Mutations in a minibinder against an NADPH-dependent FMN reductase-like protein

The target was an NADPH-dependent FMN reductase-like domain-containing protein from Dermabacter.

Target sequence: MSRALESLAKETTTFDVEFADLKDVNLPFLDELDHPRSGNYERPHTRAWAATVARADAIVWATPQYNGSFSAPLENAIDYLAAEWEGKPLGIIAWGYSNGGLDAARALTPVAASLRMDLVEPLLGYTSYGADLKDGSLTVSEEWKRNATTLLKGLEERAA

Starting binder sequence: GKSSGNSLYPKMLLLARGNPDRLIAAYLVVVEAYEADPDSEEYKEILEDMLEDVEEYIEKAEKSDDEDKEEVIEKLEELKEKIEEALQ

The predicted pose of the binder on its target:
């Protein structure tokens, strides 16, 4: 996770901020038999993930861009649940080589719409060659900070 | 890629305003699932993690200036007791 966005959220909003790295959440490929819209979760890891998402009043999805799209672990984590997403304010940030990952961010907008999430703009991009994000030493521009602050305040305003 | 802030894996920020009702409802589902399957080591581990989370939320609520913090703390303490009873 970009520590810059987490830190900015703590500085500019009243949210209690929790960070979830999907590598650590470590969901297997979706293994539920029933569609998530049924709410009939059987697996312990699904119920734990549902509880984690349920406590949020607003969410940010943060993804690298691969092949013009968002990454498979994010798709998998989204696909596990349904009701837990619905109605929540959503921010999307992405990073990538050529266009700051904005193709991945845009690819998530129909997903957010299908889940009836309250998508808040702007979509955030960051041009990255990978190495500068590895150590948590990312230095972000003032323009990025302004756009991130706009997003975070929008999420705060929309959260009931 | 690597974990923990690494560029290779997606992340989420979970942003909360301090209303515990959704968390409580979700955690009680896990408590009930464990009570129906008490030999499950996986559910036991999940509940132990949830207990730690609830204790942290209580501490945060106690430090809060929110007008409803006493109601929030009371609800979280009730949840904590249910988790502790299930783990006994």

All structures and outcomes here were computed predictions, and none was checked by experiment.

Design 1 introduced P10I + K11I + L14F. Binder Pro10 had lain against target Leu22, Pro73 and Leu74, Lys11 had formed a salt bridge with target Asp21, and Leu14 had contacted target Glu18, Thr52 and Ala56. The result was a predicted loss. The binder strand slid two residues along the target, pairing Ile10 with target Ala20 and Phe14 with target Asp16. The original residues probably helped set the strand's register.

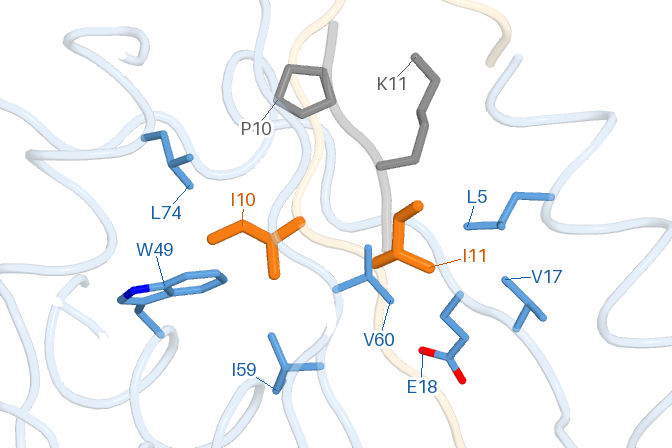
P10I and K11I near target Trp49, Val60 and Leu74, with the old binder laid onto the new pose (old side chains gray, new ones orange, target residues blue). These views use one predicted model apiece and draw its polar contacts as dashes; a bond that most other predictions lack is treated as absent in the text.

Design 2 applied L8K + L14I + R22F to the starting binder, still the running best. Binder Leu8 had grazed target Pro64, Leu14 had paired with target Glu18, and Arg22 had sat near target Lys88. A large predicted loss followed. The binder docked differently, with Ile14 against target Val17, Phe19 and Val60, and Phe22 against target Leu5 and Trp95. The added aromatic ring may have encouraged this rearrangement.

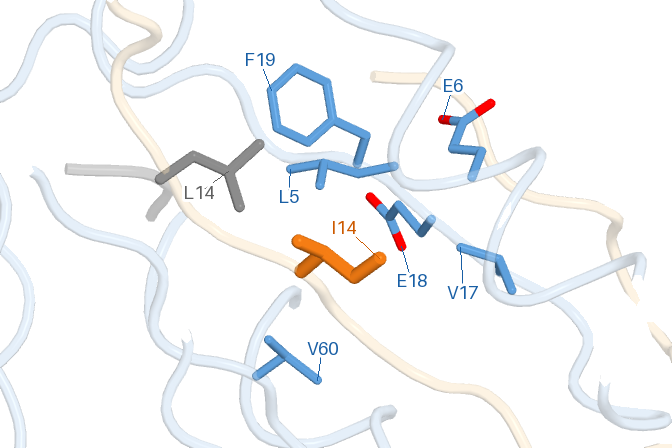
L14I near target Val17, Phe19 and Val60, with the old binder laid onto the new pose.

Design 3, L14E + V29M, replaced binder Leu14, beside target Glu18 and Ala56, and helix residue Val29, at the fringe of target Arg47. It gave a large predicted loss. No reliable binding arrangement emerged, plausibly because Glu14 brought negative charge to a partly nonpolar site next to another acid.

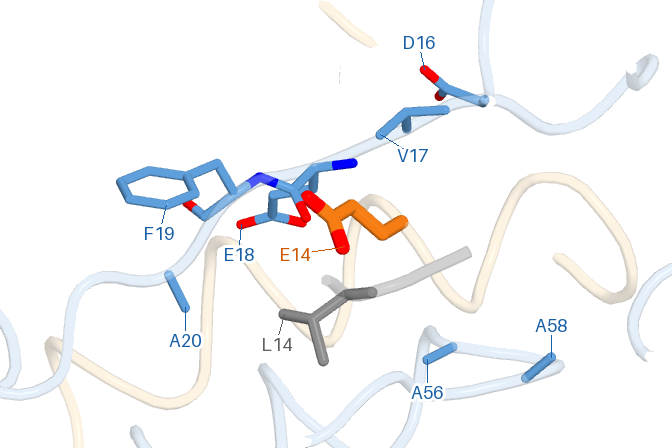
L14E near target Glu18 and Ala56, with the variant laid onto the earlier pose.

Design 4 carried Y9W + L15R + R17Q. Binder Tyr9 had rested on target Leu22, Lys23 and Pro73, Leu15 on target Phe15, Val17 and Ala58, and Arg17 on target Phe15, Asp57 and the chain's end. This was a predicted loss. Trp9 kept the same partners. Arg15 gained a salt bridge to target Asp57 but left Val17 and Ala58 without side-chain packing, and Gln17 touched only Asp57. The new charge pair apparently did not repay the lost packing.

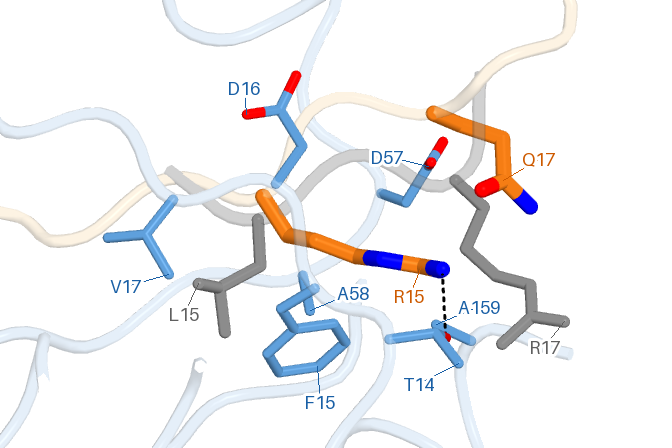
L15R and R17Q near target Phe15, Val17 and Asp57.

In design 5, S7T + Y43I, binder Ser7 had brushed target Trp95, while helix residue Tyr43 had contacted target Pro44 and hydrogen-bonded to Arg47. The predicted loss was large. Thr7 gained a hydrogen bond to the backbone of target Leu133, but Ile43 retained only Pro44. Losing the hold on Arg47 was the likelier cause, since isoleucine lacks tyrosine's reach and hydroxyl.

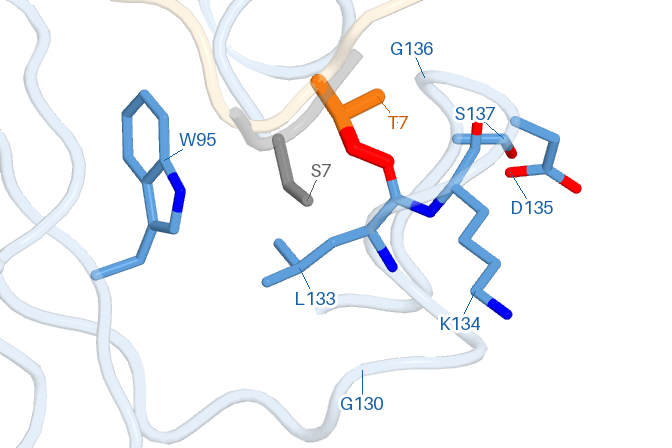
S7T near target Trp95 and Leu133.

Design 6 combined P10A + L14D, replacing the binder residues that had covered target Leu22 and Pro73, and Thr52 and Ala56, respectively. It too produced a large predicted loss. The binder could not be placed reliably. As in design 3, an acid at position 14 was suspect, although Ala10 also removed nonpolar surface.

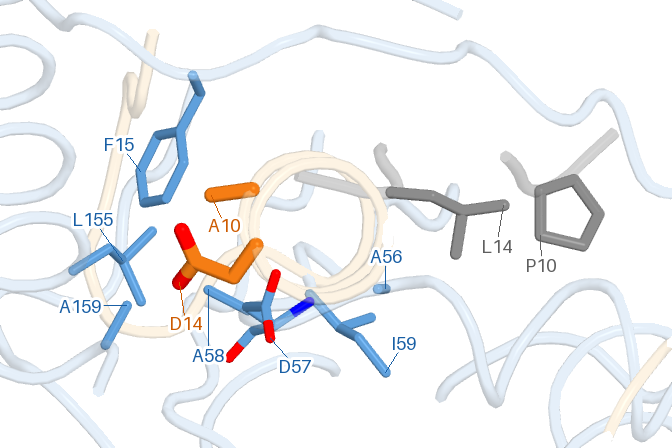
P10A and L14D with target Ala56, Asp57 and Ala58, the variant laid onto the earlier pose.

Design 7, S4Y + S7H, altered binder loop residues that had only skimmed target Arg3 and Trp95. The prediction was essentially unchanged, and the starting binder remained the running best. Tyr4 found no lasting partner, while the backbone of His7 hydrogen-bonded to target Trp95. These side chains seemed to contribute little.

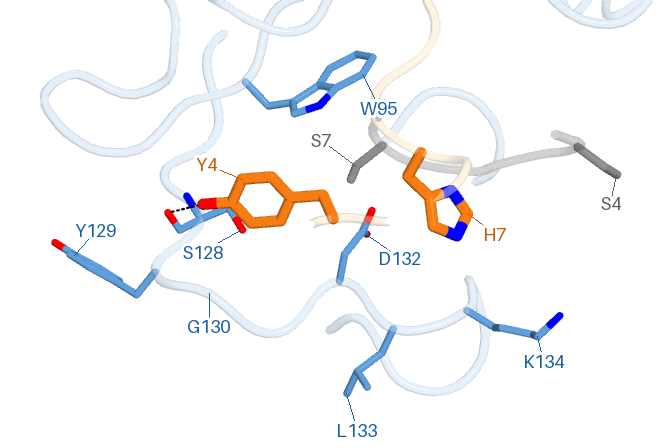
S7H and S4Y near target Trp95 and Leu133.

Design 8 introduced M12V + E67P. Binder Met12 had paired with target Ala20 and faced Trp49, Trp61 and Trp85, whereas Glu67 had no stable target contact. A predicted gain made this the running best, with both mutations carried forward. Val12 kept those contacts and added target Leu22, and binder Arg17 formed a salt bridge with target Glu156. Valine's preference for strands may have helped, though an indirect effect of Pro67 could not be excluded.

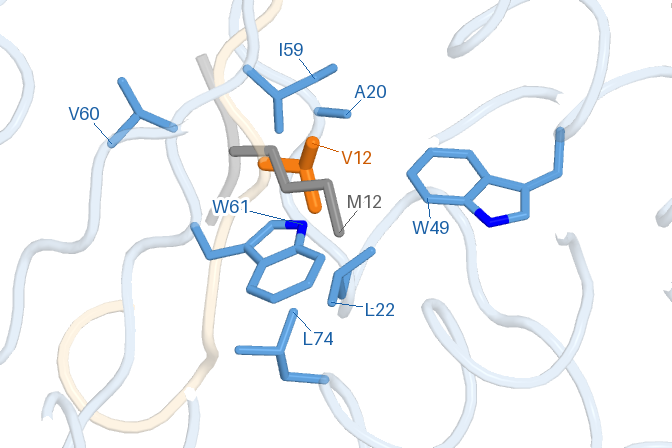
M12V among target Leu22, Trp49 and Trp61.

Design 9 added L8A + R17Y + L23F. Binder Leu8 had lightly touched target Pro64, Arg17 had engaged target Asp57 and Glu156, and Leu23 had leaned on target Arg55. The outcome was a large predicted loss. The binder adopted another pose, with Tyr17 on target Leu22, Lys23 and Pro73, and Phe23 near target Trp95. Removing a positive charge from an acidic neighborhood may have loosened the original arrangement.

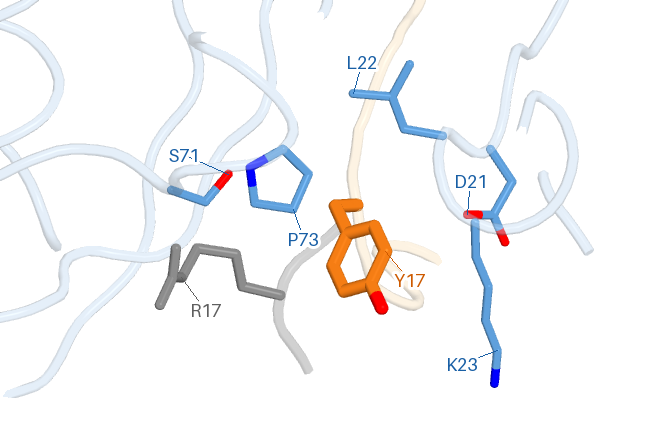
R17Y near target Leu22, Lys23 and Pro73, with the old binder laid onto the new pose.

Design 10 comprised K2R + L15Y + L23Y. Binder Lys2 had been free of the target, Leu15 had sat on target Phe15, Val17 and Ala58, and Leu23 on target Arg55. It came out level with the running best and was not kept. Tyr15 extended to target Val60 and Leu152, and Tyr23 to target Ala54, but binder Arg17 lost its Glu156 salt bridge. The site around position 15 apparently had room for an aromatic ring.

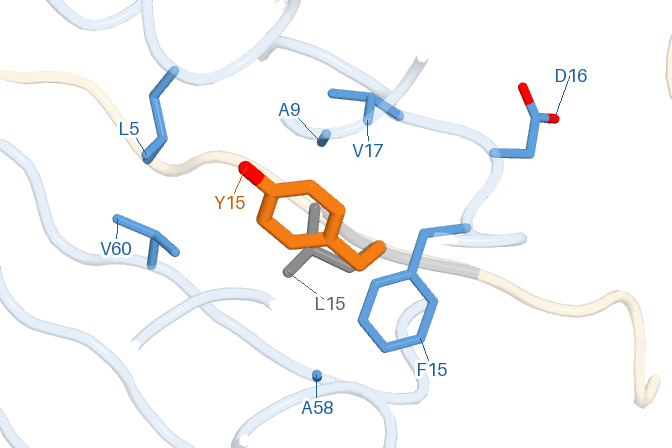
L15Y near target Phe15, Val17 and Val60.

Design 11, L15V + V30I, changed binder Leu15 again, along with Val30, which had contacted target Arg47. A predicted loss resulted. Ile30 kept its contact, but Val15 no longer reached target Val17. Together with the arginine and tyrosine variants, this suggested that position 15 needed a sizeable, largely nonpolar side chain.

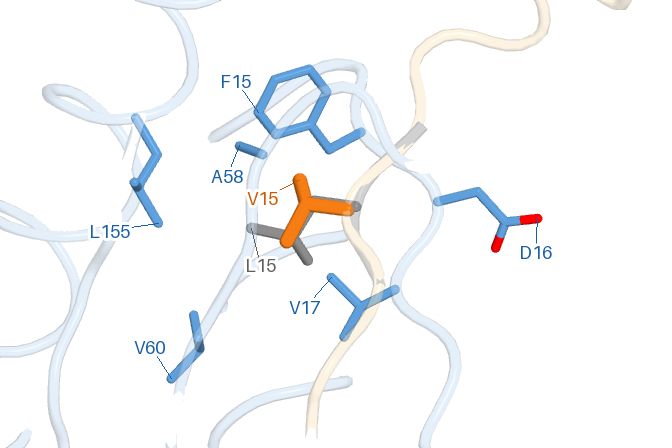
L15V near target Phe15, Val17 and Ala58.

Design 12 carried S4T + E42M + K60N. Binder Ser4 had no regular partner, Glu42 had touched target Pro44, and Lys60 had formed a salt bridge with target Asp16. The combination brought a large predicted loss. Met42 still touched Pro44, while Asn60, short and neutral, lost Asp16. The broken salt bridge was the most visible explanation, but removing the charge at position 42 may also have mattered.

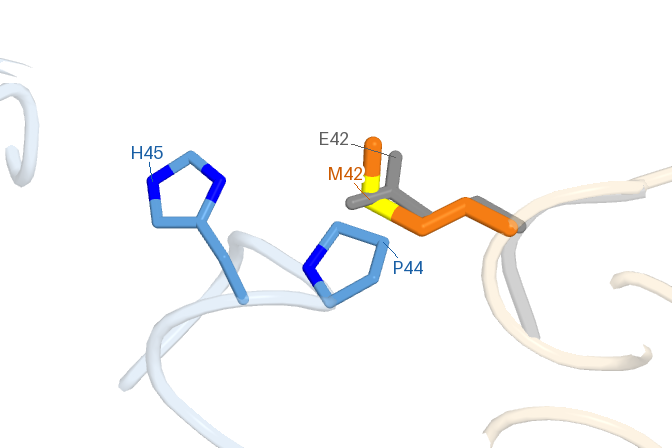
E42M beside target Pro44 and His45.

In design 13, A16N + E42Y, binder Ala16 had paired through its backbone with target Asp16, and Glu42 had met target Pro44. Another large predicted loss followed. No dependable complex was modelled, so contacts could not explain it. Asparagine may have disfavored the strand, although this design and the previous one shared the removal of Glu42.

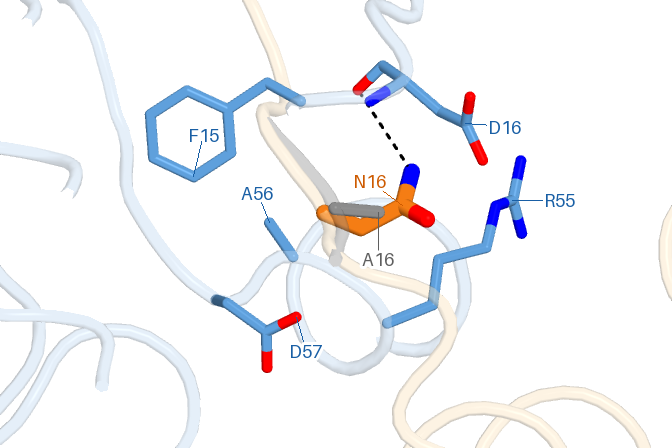
A16N near target Asp16, Arg55 and Asp57.

Design 14 introduced L13I + M50Y. Binder Leu13 had contacted target Leu5, Phe19 and Val60, and helix residue Met50 had grazed target Ala51. This yielded a predicted gain and became the running best. Ile13 kept Phe19 and Val60 but lost Leu5, while Tyr50 lightly touched target Ala48 and Ala51. Binder Arg17 switched its salt bridge from target Glu156 to Asp57. Branched isoleucine may have steadied the strand, but neither mutation was tested alone.

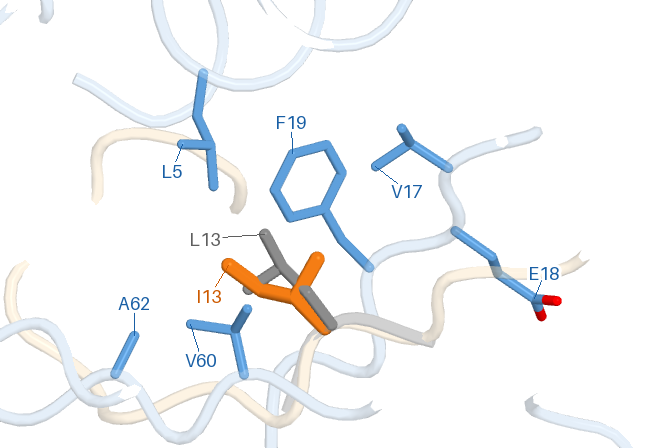
L13I near target Leu5, Phe19 and Val60.

Design 15 added S4R + K11Y + A26V. Binder Ser4 had skimmed target Asp21 and Asp24, Lys11 had formed a salt bridge with Asp21, and Ala26 had faced target Ala51. The result was a predicted loss. Arg4 made no lasting contact and Val26 added target Ala54. Tyr11 reached target Phe19 and Trp95 but gave up the salt bridge, and binder Val12 lost target Ile59 and Trp85. Aromatic packing seemed a poor substitute for the charge pair.

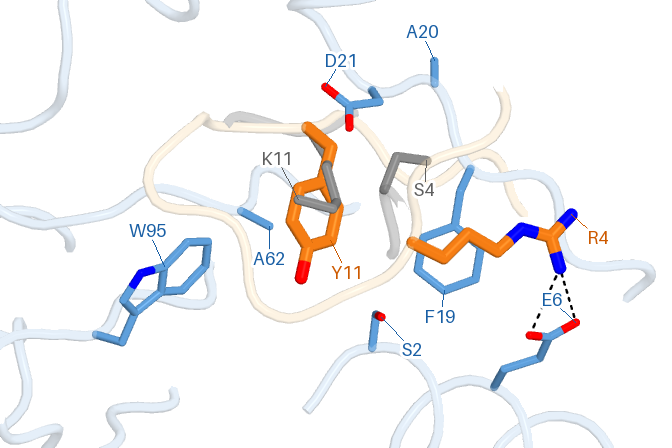
K11Y and S4R near target Phe19, Asp21 and Trp95.

Design 16 comprised L8P + A16K + V29P. Binder Leu8 had come to rest on target Leu133, Ala16 had paired with the backbone of target Asp16, and Val29 had no consistent partner. With a predicted gain, it became the running best. Pro8 kept Leu133, and Pro29 stayed clear of the target. Lys16 preserved the backbone pairing and added a salt bridge to target Glu18, despite the like charge of nearby target Arg55. That bridge probably helped, though the prolines may have contributed.

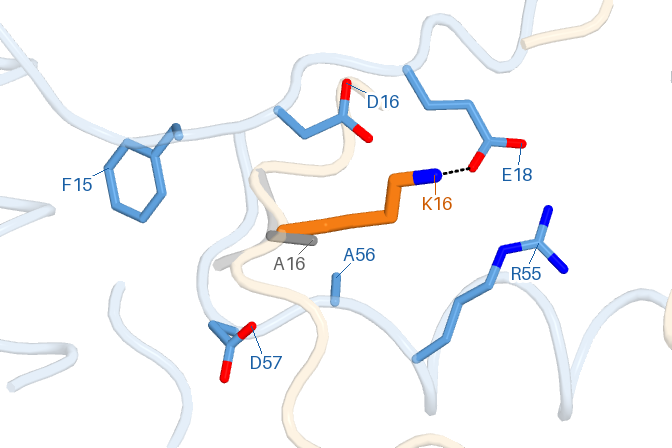
A16K near target Asp16, Glu18 and Arg55.

Design 17, K11L + Y43N, replaced binder Lys11, paired with target Asp21, and Tyr43, which had held target Pro44 and Arg47. It gave a large predicted loss. Leu11 kept its backbone hydrogen bond to target Ala62 but could not form the salt bridge, and Asn43 only brushed Pro44 and Arg47. Both changes echoed earlier losses at these positions, so either could have been responsible.

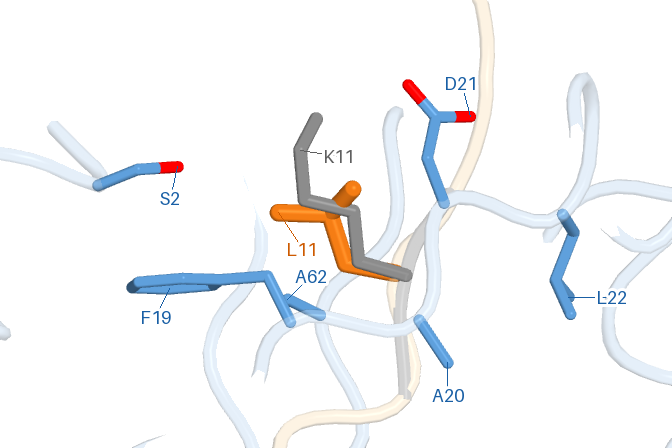
K11L near target Phe19, Asp21 and Ala62.

Design 16 was the best overall, a large predicted gain over the start. It carried L8P + M12V + L13I + A16K + V29P + M50Y + E67P.

Final binder sequence: GKSSGNSPYPKVILLKRGNPDRLIAAYLPVVEAYEADPDSEEYKEILEDYLEDVEEYIEKAEKSDDPDKEEVIEKLEELKEKIEEALQ

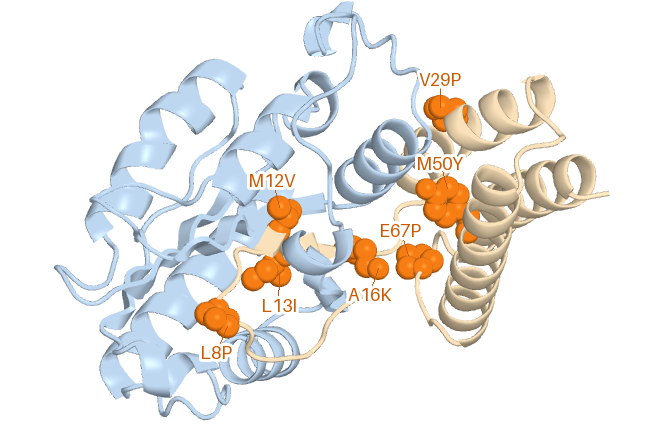
The final complex, with the target pale blue, the binder pale orange and side chains that differ from the start as orange spheres.

The predictions favored a binder whose residues 10 to 16 paired their backbone with target Asp16 to Leu22 on one side and Asp57 to Ala62 on the other. Nonpolar side chains carried this segment: Pro10 against target Leu22 and Pro73, branched Val12 among the target tryptophans, branched Ile13 on target Phe19 and Val60, Leu14 by target Thr52 and Ala56, and leucine or tyrosine at 15 over target Phe15 and Val17. Positive binder residues met the surrounding target acids, Lys11 with Asp21, Lys16 with Glu18, Arg17 with Asp57 or Glu156, and Lys60 with Asp16. On the helical side, binder Tyr43 supplied a ring and hydroxyl for target Pro44 and Arg47.

The predictions argued against replacing binder Pro10 or Leu14, especially with an acid at 14, against a small or charged residue at 15, against removing the charges at 11, 17, 42 or 60, and against shrinking Tyr43. Because mutations were always tested in groups, each of these preferences remained an inference.